# Shaping a nanobody against an agglutinin C-terminal domain-containing protein

The target is an agglutinin C-terminal domain-containing protein, or one domain of it: MNHLNFFINNFIKKDKKQRYHFLINGKWPKFANNIKHLDKHLNHHCVRIDNNAFEKFTQIIKHYTIKSGYYYDAYTNGMEISTHCLNNIHNDSLLICPDNNIAFYFHHDNWIWFCQIKP

The starting nanobody, numbered sequentially along its chain, is: EVQLVESGGGLVQPGGSLRLSCAASGFTRSQVGVGWFRQAPGQEREFVALISLVLGEADYSDSARGRFTISRDNAKNTVYLQMNSLKPEDTGVYFCAASSLMNSRRPEDYDYWGQGTQVTVSS

Backbone model:
């Protein structure tokens, strides 16, 4: 199951979608090397959280009762992780929660981008 | 049943202030965003301000930033829009709206709407 298609279709700017679809259909390092640049290409469904970002992230997890997501970073291509084990999230990574229509981008400046659409 | 009732509109001189209230009832945990939109005659509804009920964070249109403040009173299930330094271009019907999204500026993402309150800014 390729949850990166869900992410690109819903949260990437229209003029960048074709580029990102190309990257995810290549070898993993091509997309992985671009995760650090995602903040420039997120669309209007995404908001940056930079004050108490991790605490606010956990409030969102609790509110929507998000139990798991698909985790992507430089070395991980879509591993399902439990939201009870969030201390292993690295910078420049994605947590995609497609059942909730939510995604999180963990930026290297310690921002968390929260992305959400209606079901 | 979700219901939203706006109040606090009126006639005010340029430079004046008004405080709009949005009394909410029947919210479930699904309603997590509240926004204010305005509509001038012949215009589409325009985003003014929003507040996330989960995060407590506010967002504003460029025209509202610095002049308007959105806030809420959790005890009364009421969201307020304090409007200062009002200009004639702020004239319109102001709507309170509720969404399942915390941070959308788009009217299309709001599922429940009040009937509106008129704000008129004229000398």
């Amino acid at each position: 199951m390729n949850h990166l298609n869900f992410f690109i279709n819903n949260f990437i700017k229209k003029d960048k979608k074709q580029r990102y679809h190309f990257l995810i259909n290549g070898k993993w390092p091509k997309f992985a090397n671009n995760i650090k640049h995602l903040d420039k290409h997120l669309n209007h469904h995404c908001v940056r959280i930079d004050n108490n970002a991790f605490e606010k992230f956990t409030q969102i997890i609790k509110h929507y009762t998000i139990k798991s997501g698909y985790y992507y970073d430089a070395y991980t291509n879509g591993m399902e992780i439990s939201t009870h084990c969030l201390n292993n999230i690295h910078n420049d990574s994605l947590l995609i929660c497609p059942d909730n229509n939510i995604a999180f981008y963990f930026h290297h400046d310690n921002w968390i981008w929260f992305c959400q659409i209606k079901p | 049943e979700v219901q939203l009732v706006e109040s606090g509109g009126g006639l005010v001189q340029p430079g004046g202030s008004l405080r709009l209230s949005c009394a909410a009832s029947g919210f479930t945990r699904s309603q997590v965003g509240v926004g204010w939109f305005r509509q001038a005659p012949g215009q589409e509804r325009e985003f003014v301000a929003l507040i996330s009920l989960v995060l407590g964070e506010a967002d504003y249109s460029d025209s509202a930033r610095g002049r308007f403040t959105i806030s809420r009173d959790n005890a009364k299930n009421t969201v307020y829009l304090q409007m200062n330094s009002l200009k004639p271009e702020d004239t319109g019907v102001y709507f309170c709206a509720a969404s399942s999204l915390m941070n959308s500026r788009r009217p299309e993402d709001y599922d429940y709407w009040g009937q509106g309150t008129q704000v008129t800014v004229s000398s």

All structures and binding outcomes here are computed predictions rather than laboratory measurements.

## CDR1 and CDR3

What does Arg29Lys do in the nanobody's CDR1? It leaves predicted binding about the same, so the starting design remains the template, the best design so far on which each mutant is built. Both residues rest against target His63 and hydrogen-bond to it through their own backbone. Lysine adds a bond to the His63 backbone, and binder Leu55 gains contact with target Gln59, without evident benefit.

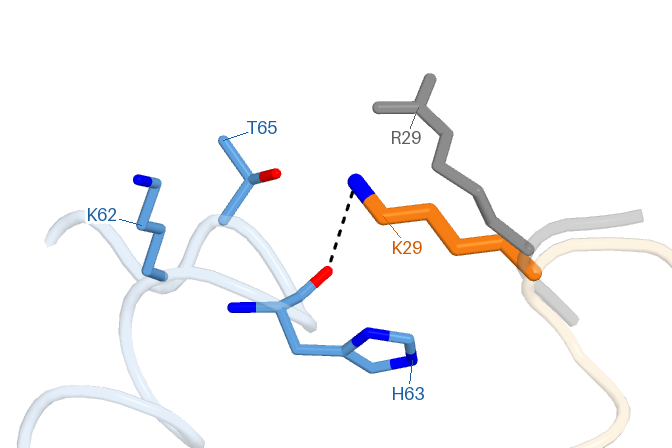
Arg29Lys, with the old side chain in gray, the new one in orange, and target Lys62, His63 and Thr65 in blue. Throughout, dashed lines are the polar contacts of just the one model drawn; the text follows the consensus of the predictions, so the two can differ.

How does Ser99Lys fare in CDR3? It is predicted to weaken binding greatly and is discarded. Ser99 has no consistent target contact, yet with lysine the nanobody can no longer be placed reliably. The long, positive side chain might disturb the loop or repel target Lys118.

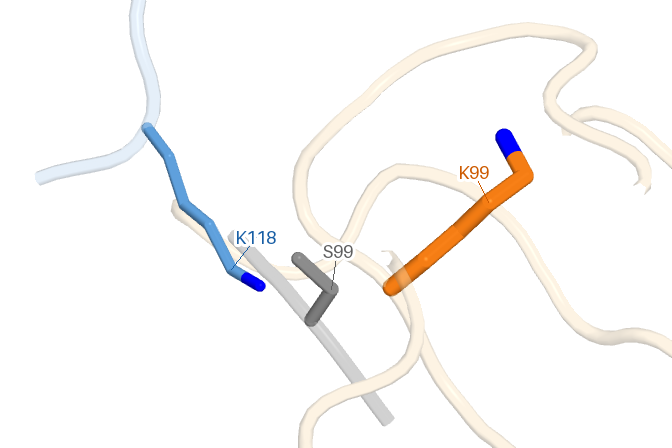
Ser99Lys, shown with target Lys118.

What happens when Leu55Tyr + Leu101His + Asn103Leu alters CDR2 and CDR3 together? Predicted binding weakens sharply, and the template stays. Binder Leu55 ordinarily lies against target Lys56 and Ile60, Leu101 against target Gln116, Ile117 and Lys118, and Asn103 against target Val47. The mutant has no trustworthy arrangement to compare. Replacing two leucines with more polar rings may spoil their fit, but no single change can be blamed.

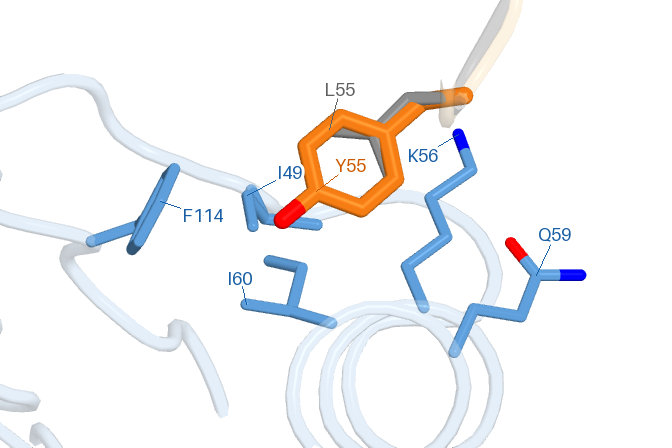
Leu55Tyr, overlaid on the template's pose, with target Ile49, Lys56, Gln59, Ile60 and Phe114.

What about Val32Gln in CDR1? This change is predicted to weaken binding severely, so it is dropped. The compact valine sits against His63, on a target helix, whereas glutamine leaves the binding geometry uncertain. A longer, polar side chain probably fits this spot poorly.

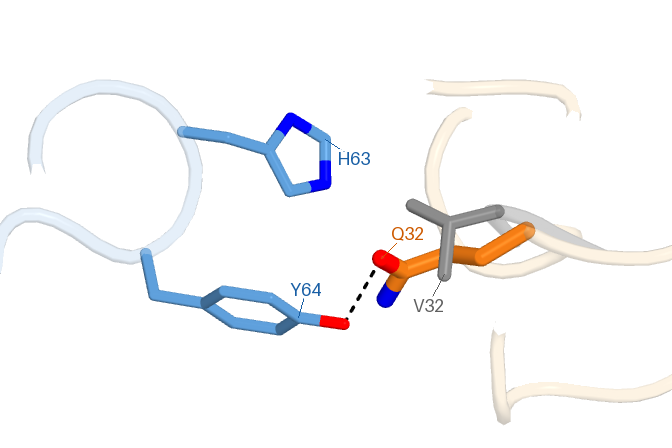
Val32Gln, shown with target His63 and Tyr64.

How does CDR3 respond to Asn103Phe? The change is predicted to strengthen binding greatly, and this mutant becomes the template. Asparagine contacts only target Val47, while phenylalanine reaches both Val47 and Phe114, two hydrophobic residues on the target's strands. Binder Leu55 also picks up target Gln59. The likely explanation is that an aromatic ring covers the nonpolar strand surface better than a small amide can.

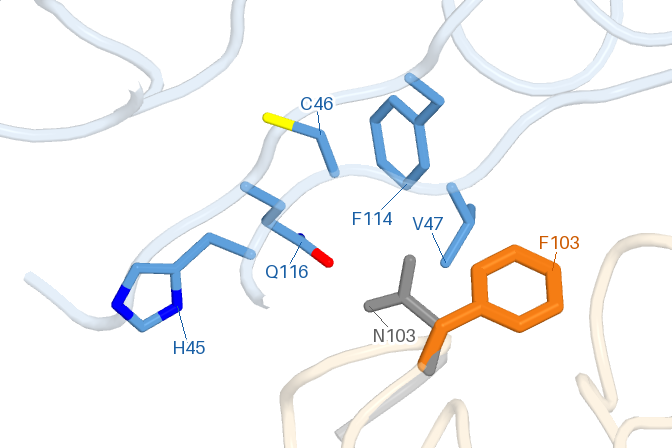
Asn103Phe, shown with target His45, Cys46, Val47, Phe114 and Gln116.

What follows from Val32Tyr + Leu101Ser + Tyr110Trp, spanning CDR1 and CDR3? Modelled binding becomes much weaker, and none of the changes is kept. In the template, Val32 meets target His63, Leu101 lies along target residues 116 to 118, and Tyr110 only grazes target Lys118. The mutant cannot be positioned with confidence. Crowding at binder position 32 and lost packing at 101 are both plausible, although the three effects cannot be separated.

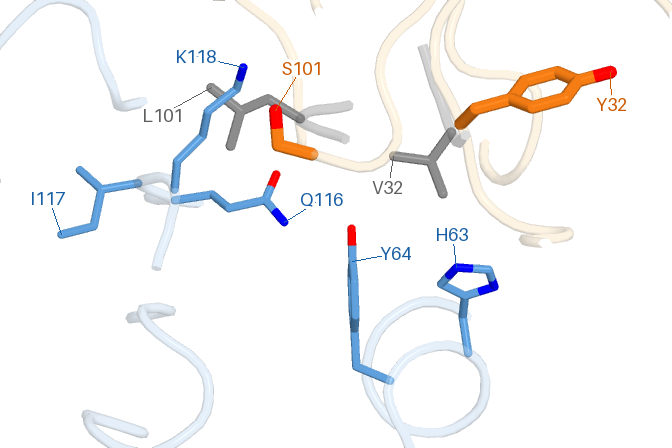
Leu101Ser and Val32Tyr, overlaid on the template's pose, with target His63, Tyr64, Gln116, Ile117 and Lys118.

## Around the target's helical face

What does Val32Thr bring to CDR1? It is predicted to strengthen binding and joins Phe103 in the template. Threonine leans on target His63 just as valine does, so the contacts alone do not explain the gain. Unlike glutamine, it adds polarity while preserving valine's short, branched shape, which may suit a close fit beside histidine.

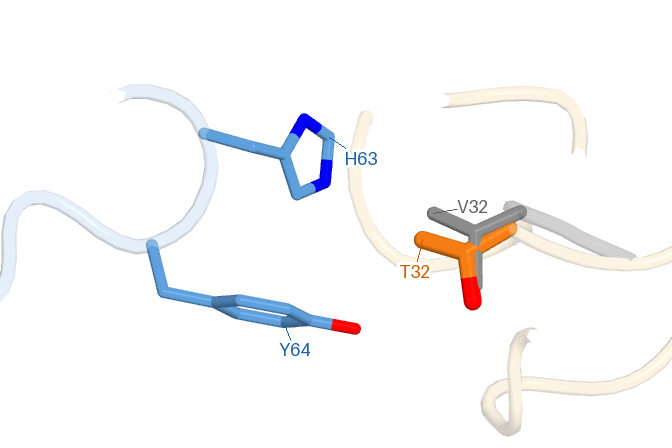
Val32Thr, shown with target His63 and Tyr64.

What if Glu57Arg reverses a charge in CDR2? The reversal is predicted to weaken binding, so glutamate stays. Glu57 lies against target Lys56 and forms a salt bridge with it. Arginine gives up both interactions and instead hydrogen-bonds to the backbone of target Arg48. That bond apparently fails to make up for the lost pairing of opposite charges.

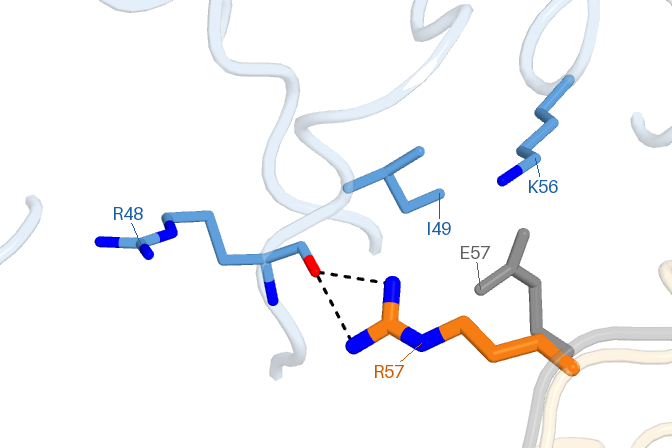
Glu57Arg, shown with target Arg48, Ile49 and Lys56.

Where does Gln31Asn + Thr32Val + Phe103Asn lead? Predicted binding weakens greatly, and the template is retained. Neither residue at binder position 31 holds a steady contact, and position 32 still meets target His63, but position 103 loses target Phe114. Binder Leu55 and Arg106 also lose their packing with target Gln59 and His44, respectively, and binder Asp109 loses its backbone hydrogen bond to target Lys118. Undoing two earlier gains probably explains the decline, leaving the effect of Gln31Asn unknown.

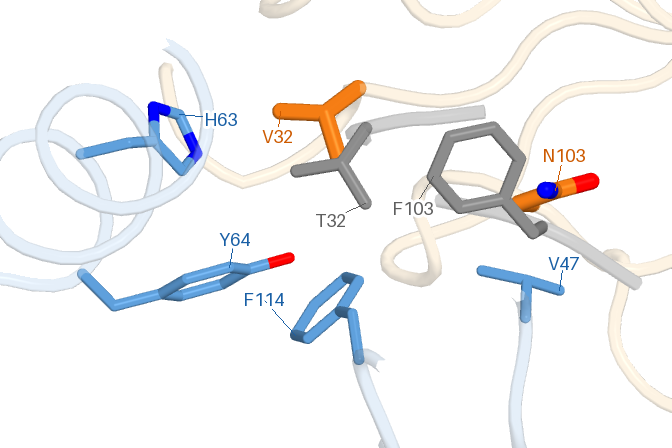
Phe103Asn and Thr32Val, shown with target Val47, His63, Tyr64 and Phe114.

How does Arg29Lys behave now that Thr32 and Phe103 are present? Predicted binding is again essentially unchanged, and the template keeps arginine. Both residues pack against target His63 and make the same kinds of backbone hydrogen bonds with it. Either long, positive side chain seems to serve.

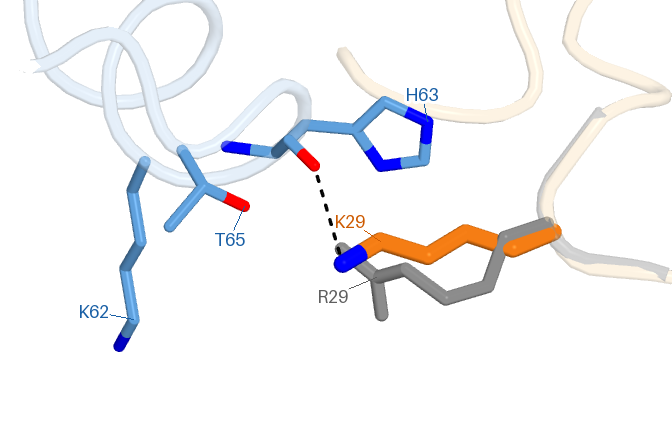
Arg29Lys, shown with target Lys62, His63 and Thr65.

What comes of Arg29Lys + Glu57Asp + Ser100Glu, one change in each CDR? Together they are predicted to strengthen binding, and all three enter the template. Lys29 preserves the interactions with target His63, and the shorter Asp57 keeps the packing and salt bridge with target Lys56. Binder position 100 brushes target Tyr64 and Gln116 before and after, while another faint contact moves from Lys118 to Pro119. These small differences do not explain the gain. Since Arg29Lys alone is neutral, one or both acidic replacements may be responsible.

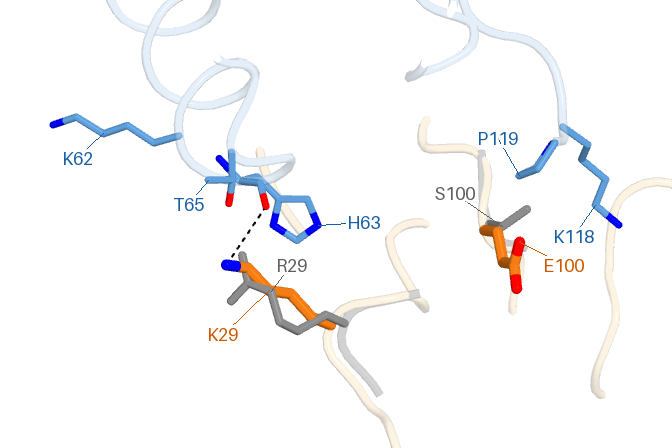
Arg29Lys and Ser100Glu, shown with target Lys62, His63, Thr65, Lys118 and Pro119.

How does the nanobody take Lys29Leu + Thr32Arg + Asp111Tyr, in CDR1 and CDR3? The combination is predicted to weaken binding greatly and is set aside. Lys29 and Thr32 engage target His63 in the template, while Asp111 forms a salt bridge with target Lys118. No dependable complex emerges for the mutant. Tyrosine cannot supply aspartate's charge, and arginine may be too long for position 32, but neither effect is isolated here.

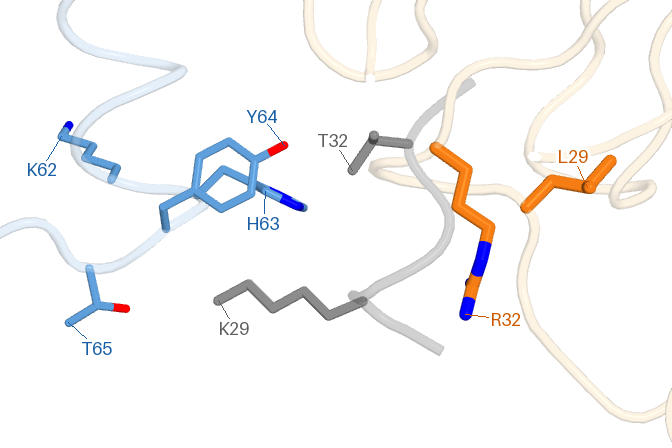
Lys29Leu and Thr32Arg, overlaid on the template's pose, with target Lys62, His63, Tyr64 and Thr65.

## Packing along the strands and beside target His63

What is the effect of Phe103Gly in CDR3? It is predicted to weaken binding, so phenylalanine remains. Where the ring covers target Val47 and Phe114, glycine hardly reaches Val47. Neighboring binder Met102 also loses its backbone hydrogen bond to target Gln116. This suggests that glycine both uncovers the hydrophobic patch and loosens the loop.

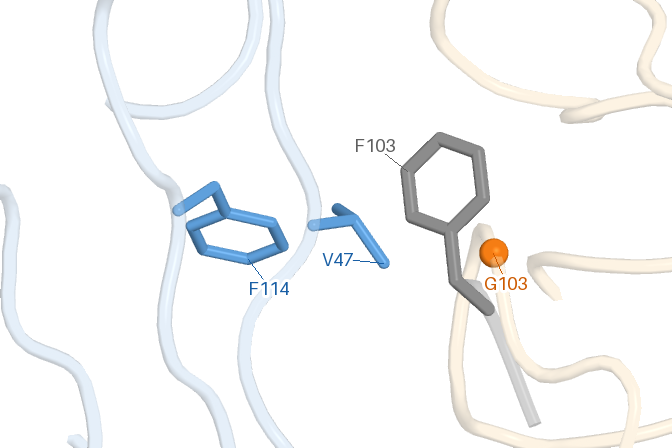
Phe103Gly, shown with target Val47 and Phe114.

How does Val54Ile play out in CDR2? Predicted binding holds about level, and valine stays in the template. Both branched, nonpolar side chains rest on target His63. There appears to be room for the extra carbon, but it finds no new partner.

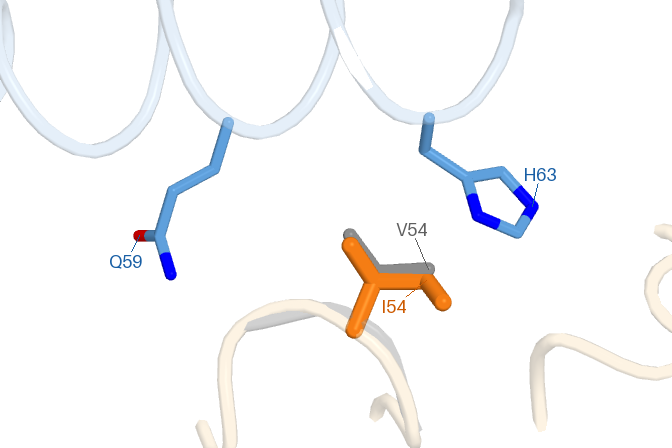
Val54Ile, shown with target Gln59 and His63.

What if Lys29Arg restores the original residue at this CDR1 position? It makes no appreciable difference to predicted binding, so lysine is retained. The packing and hydrogen bonds with target His63 all persist. This supports the inference that the earlier three-change gain comes from Glu57Asp, Ser100Glu or the pair.

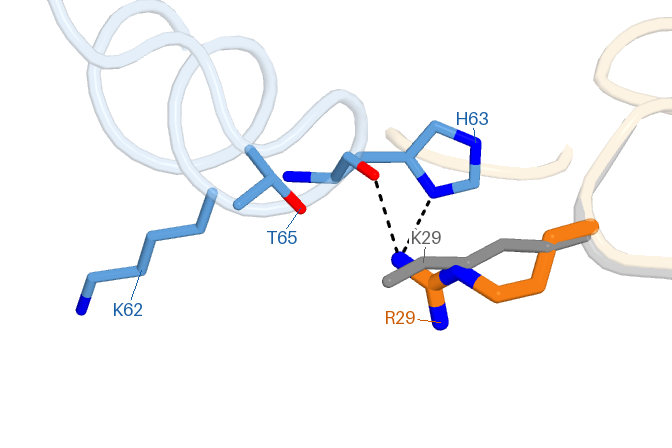
Lys29Arg, shown with target Lys62, His63 and Thr65.

What does Lys29Asn + Phe103Gly + Tyr110Asp do across CDR1 and CDR3? Binding is predicted to weaken markedly, and the template stands. Asn29 keeps the bond from its own backbone to target His63 but loses the packing and the bond to that residue's backbone. Gly103 again leaves target Phe114 and only skims Val47, while Asp110 lacks tyrosine's faint contact with target Lys118. The decline exceeds that of Phe103Gly alone, so at least one other change probably adds to it.

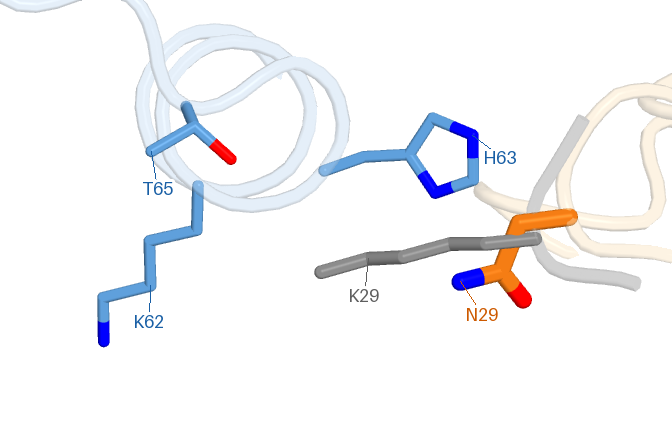
Lys29Asn, shown with target Lys62, His63 and Thr65.

How does Leu101Gln fare in CDR3? It is predicted to weaken binding and is not adopted. Glutamine lies along target Gln116, Ile117 and Lys118, as leucine does, but binder Asp109 loses its backbone hydrogen bond to Lys118. Touching the same residues need not mean fitting them equally well: leucine may better match their nonpolar portions and help keep the loop in place.

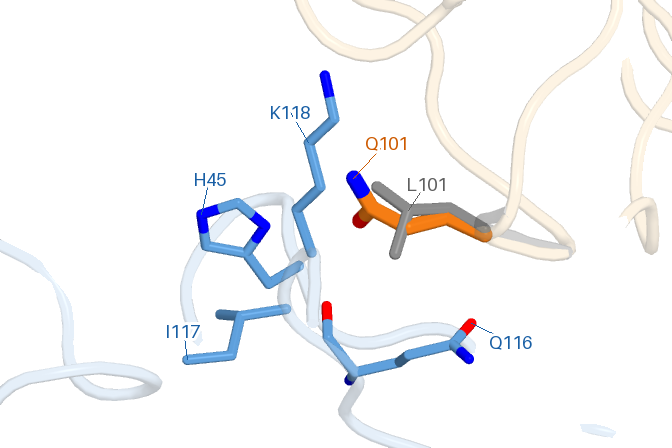
Leu101Gln, shown with target His45, Gln116, Ile117 and Lys118.

What results from Lys29Leu + Phe103Asp + Arg106Lys, in CDR1 and CDR3? Predicted binding weakens steeply, and the changes are rejected. The template's Lys29 engages target His63, its Phe103 covers target Val47 and Phe114, and its Arg106 rests on target His44. The mutant's placement is too uncertain to read new contacts. A negative charge facing the hydrophobic patch is a likely liability, though the other changes may contribute.

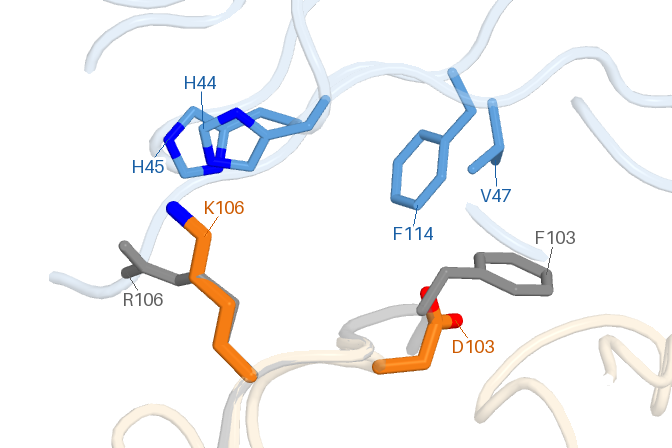
Phe103Asp and Arg106Lys, overlaid on the template's pose, with target His44, His45, Val47 and Phe114.

## The whole interface

The best design carries Arg29Lys + Val32Thr + Glu57Asp + Ser100Glu + Asn103Phe. It is predicted to bind far more strongly than the starting nanobody, with a confidently modelled interface.

Its sequence is: EVQLVESGGGLVQPGGSLRLSCAASGFTKSQTGVGWFRQAPGQEREFVALISLVLGDADYSDSARGRFTISRDNAKNTVYLQMNSLKPEDTGVYFCAASELMFSRRPEDYDYWGQGTQVTVSS

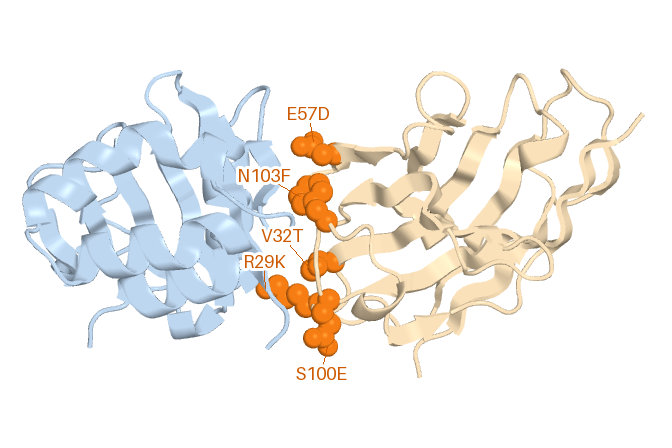
The final complex, with the target in pale blue, the binder in pale orange, and side chains that differ from the start as orange spheres.

Along the target's strands, the predictions favor hydrophobic side chains in CDR3. The clearest preference is for phenylalanine at binder position 103, covering target Val47 and Phe114. Binder Leu101 is preferred over glutamine against target residues 116 to 118. Between them, binder Met102 contacts target Ile60, Tyr64 and Phe114 and hydrogen-bonds through its backbone to Gln116, although no mutant tests it.

Around target His63, the predictions favor a short, branched residue at binder position 32, with threonine ahead of valine. Position 29 accepts lysine or arginine, and position 54 accepts valine or isoleucine. Nearby, binder Leu55 covers target Lys56, Gln59 and Ile60, and an acidic residue is favored at binder position 57 to pair with Lys56. Binder Asp109 and Asp111 hold target Lys118, and binder Arg106 meets target His44, but their individual importance is untested, as is that of Leu55 and Glu100.

The predictions argue against long or bulky side chains at binder position 32, arginine at 57, lysine at 99, polar replacements at 101, and small or polar residues at 103.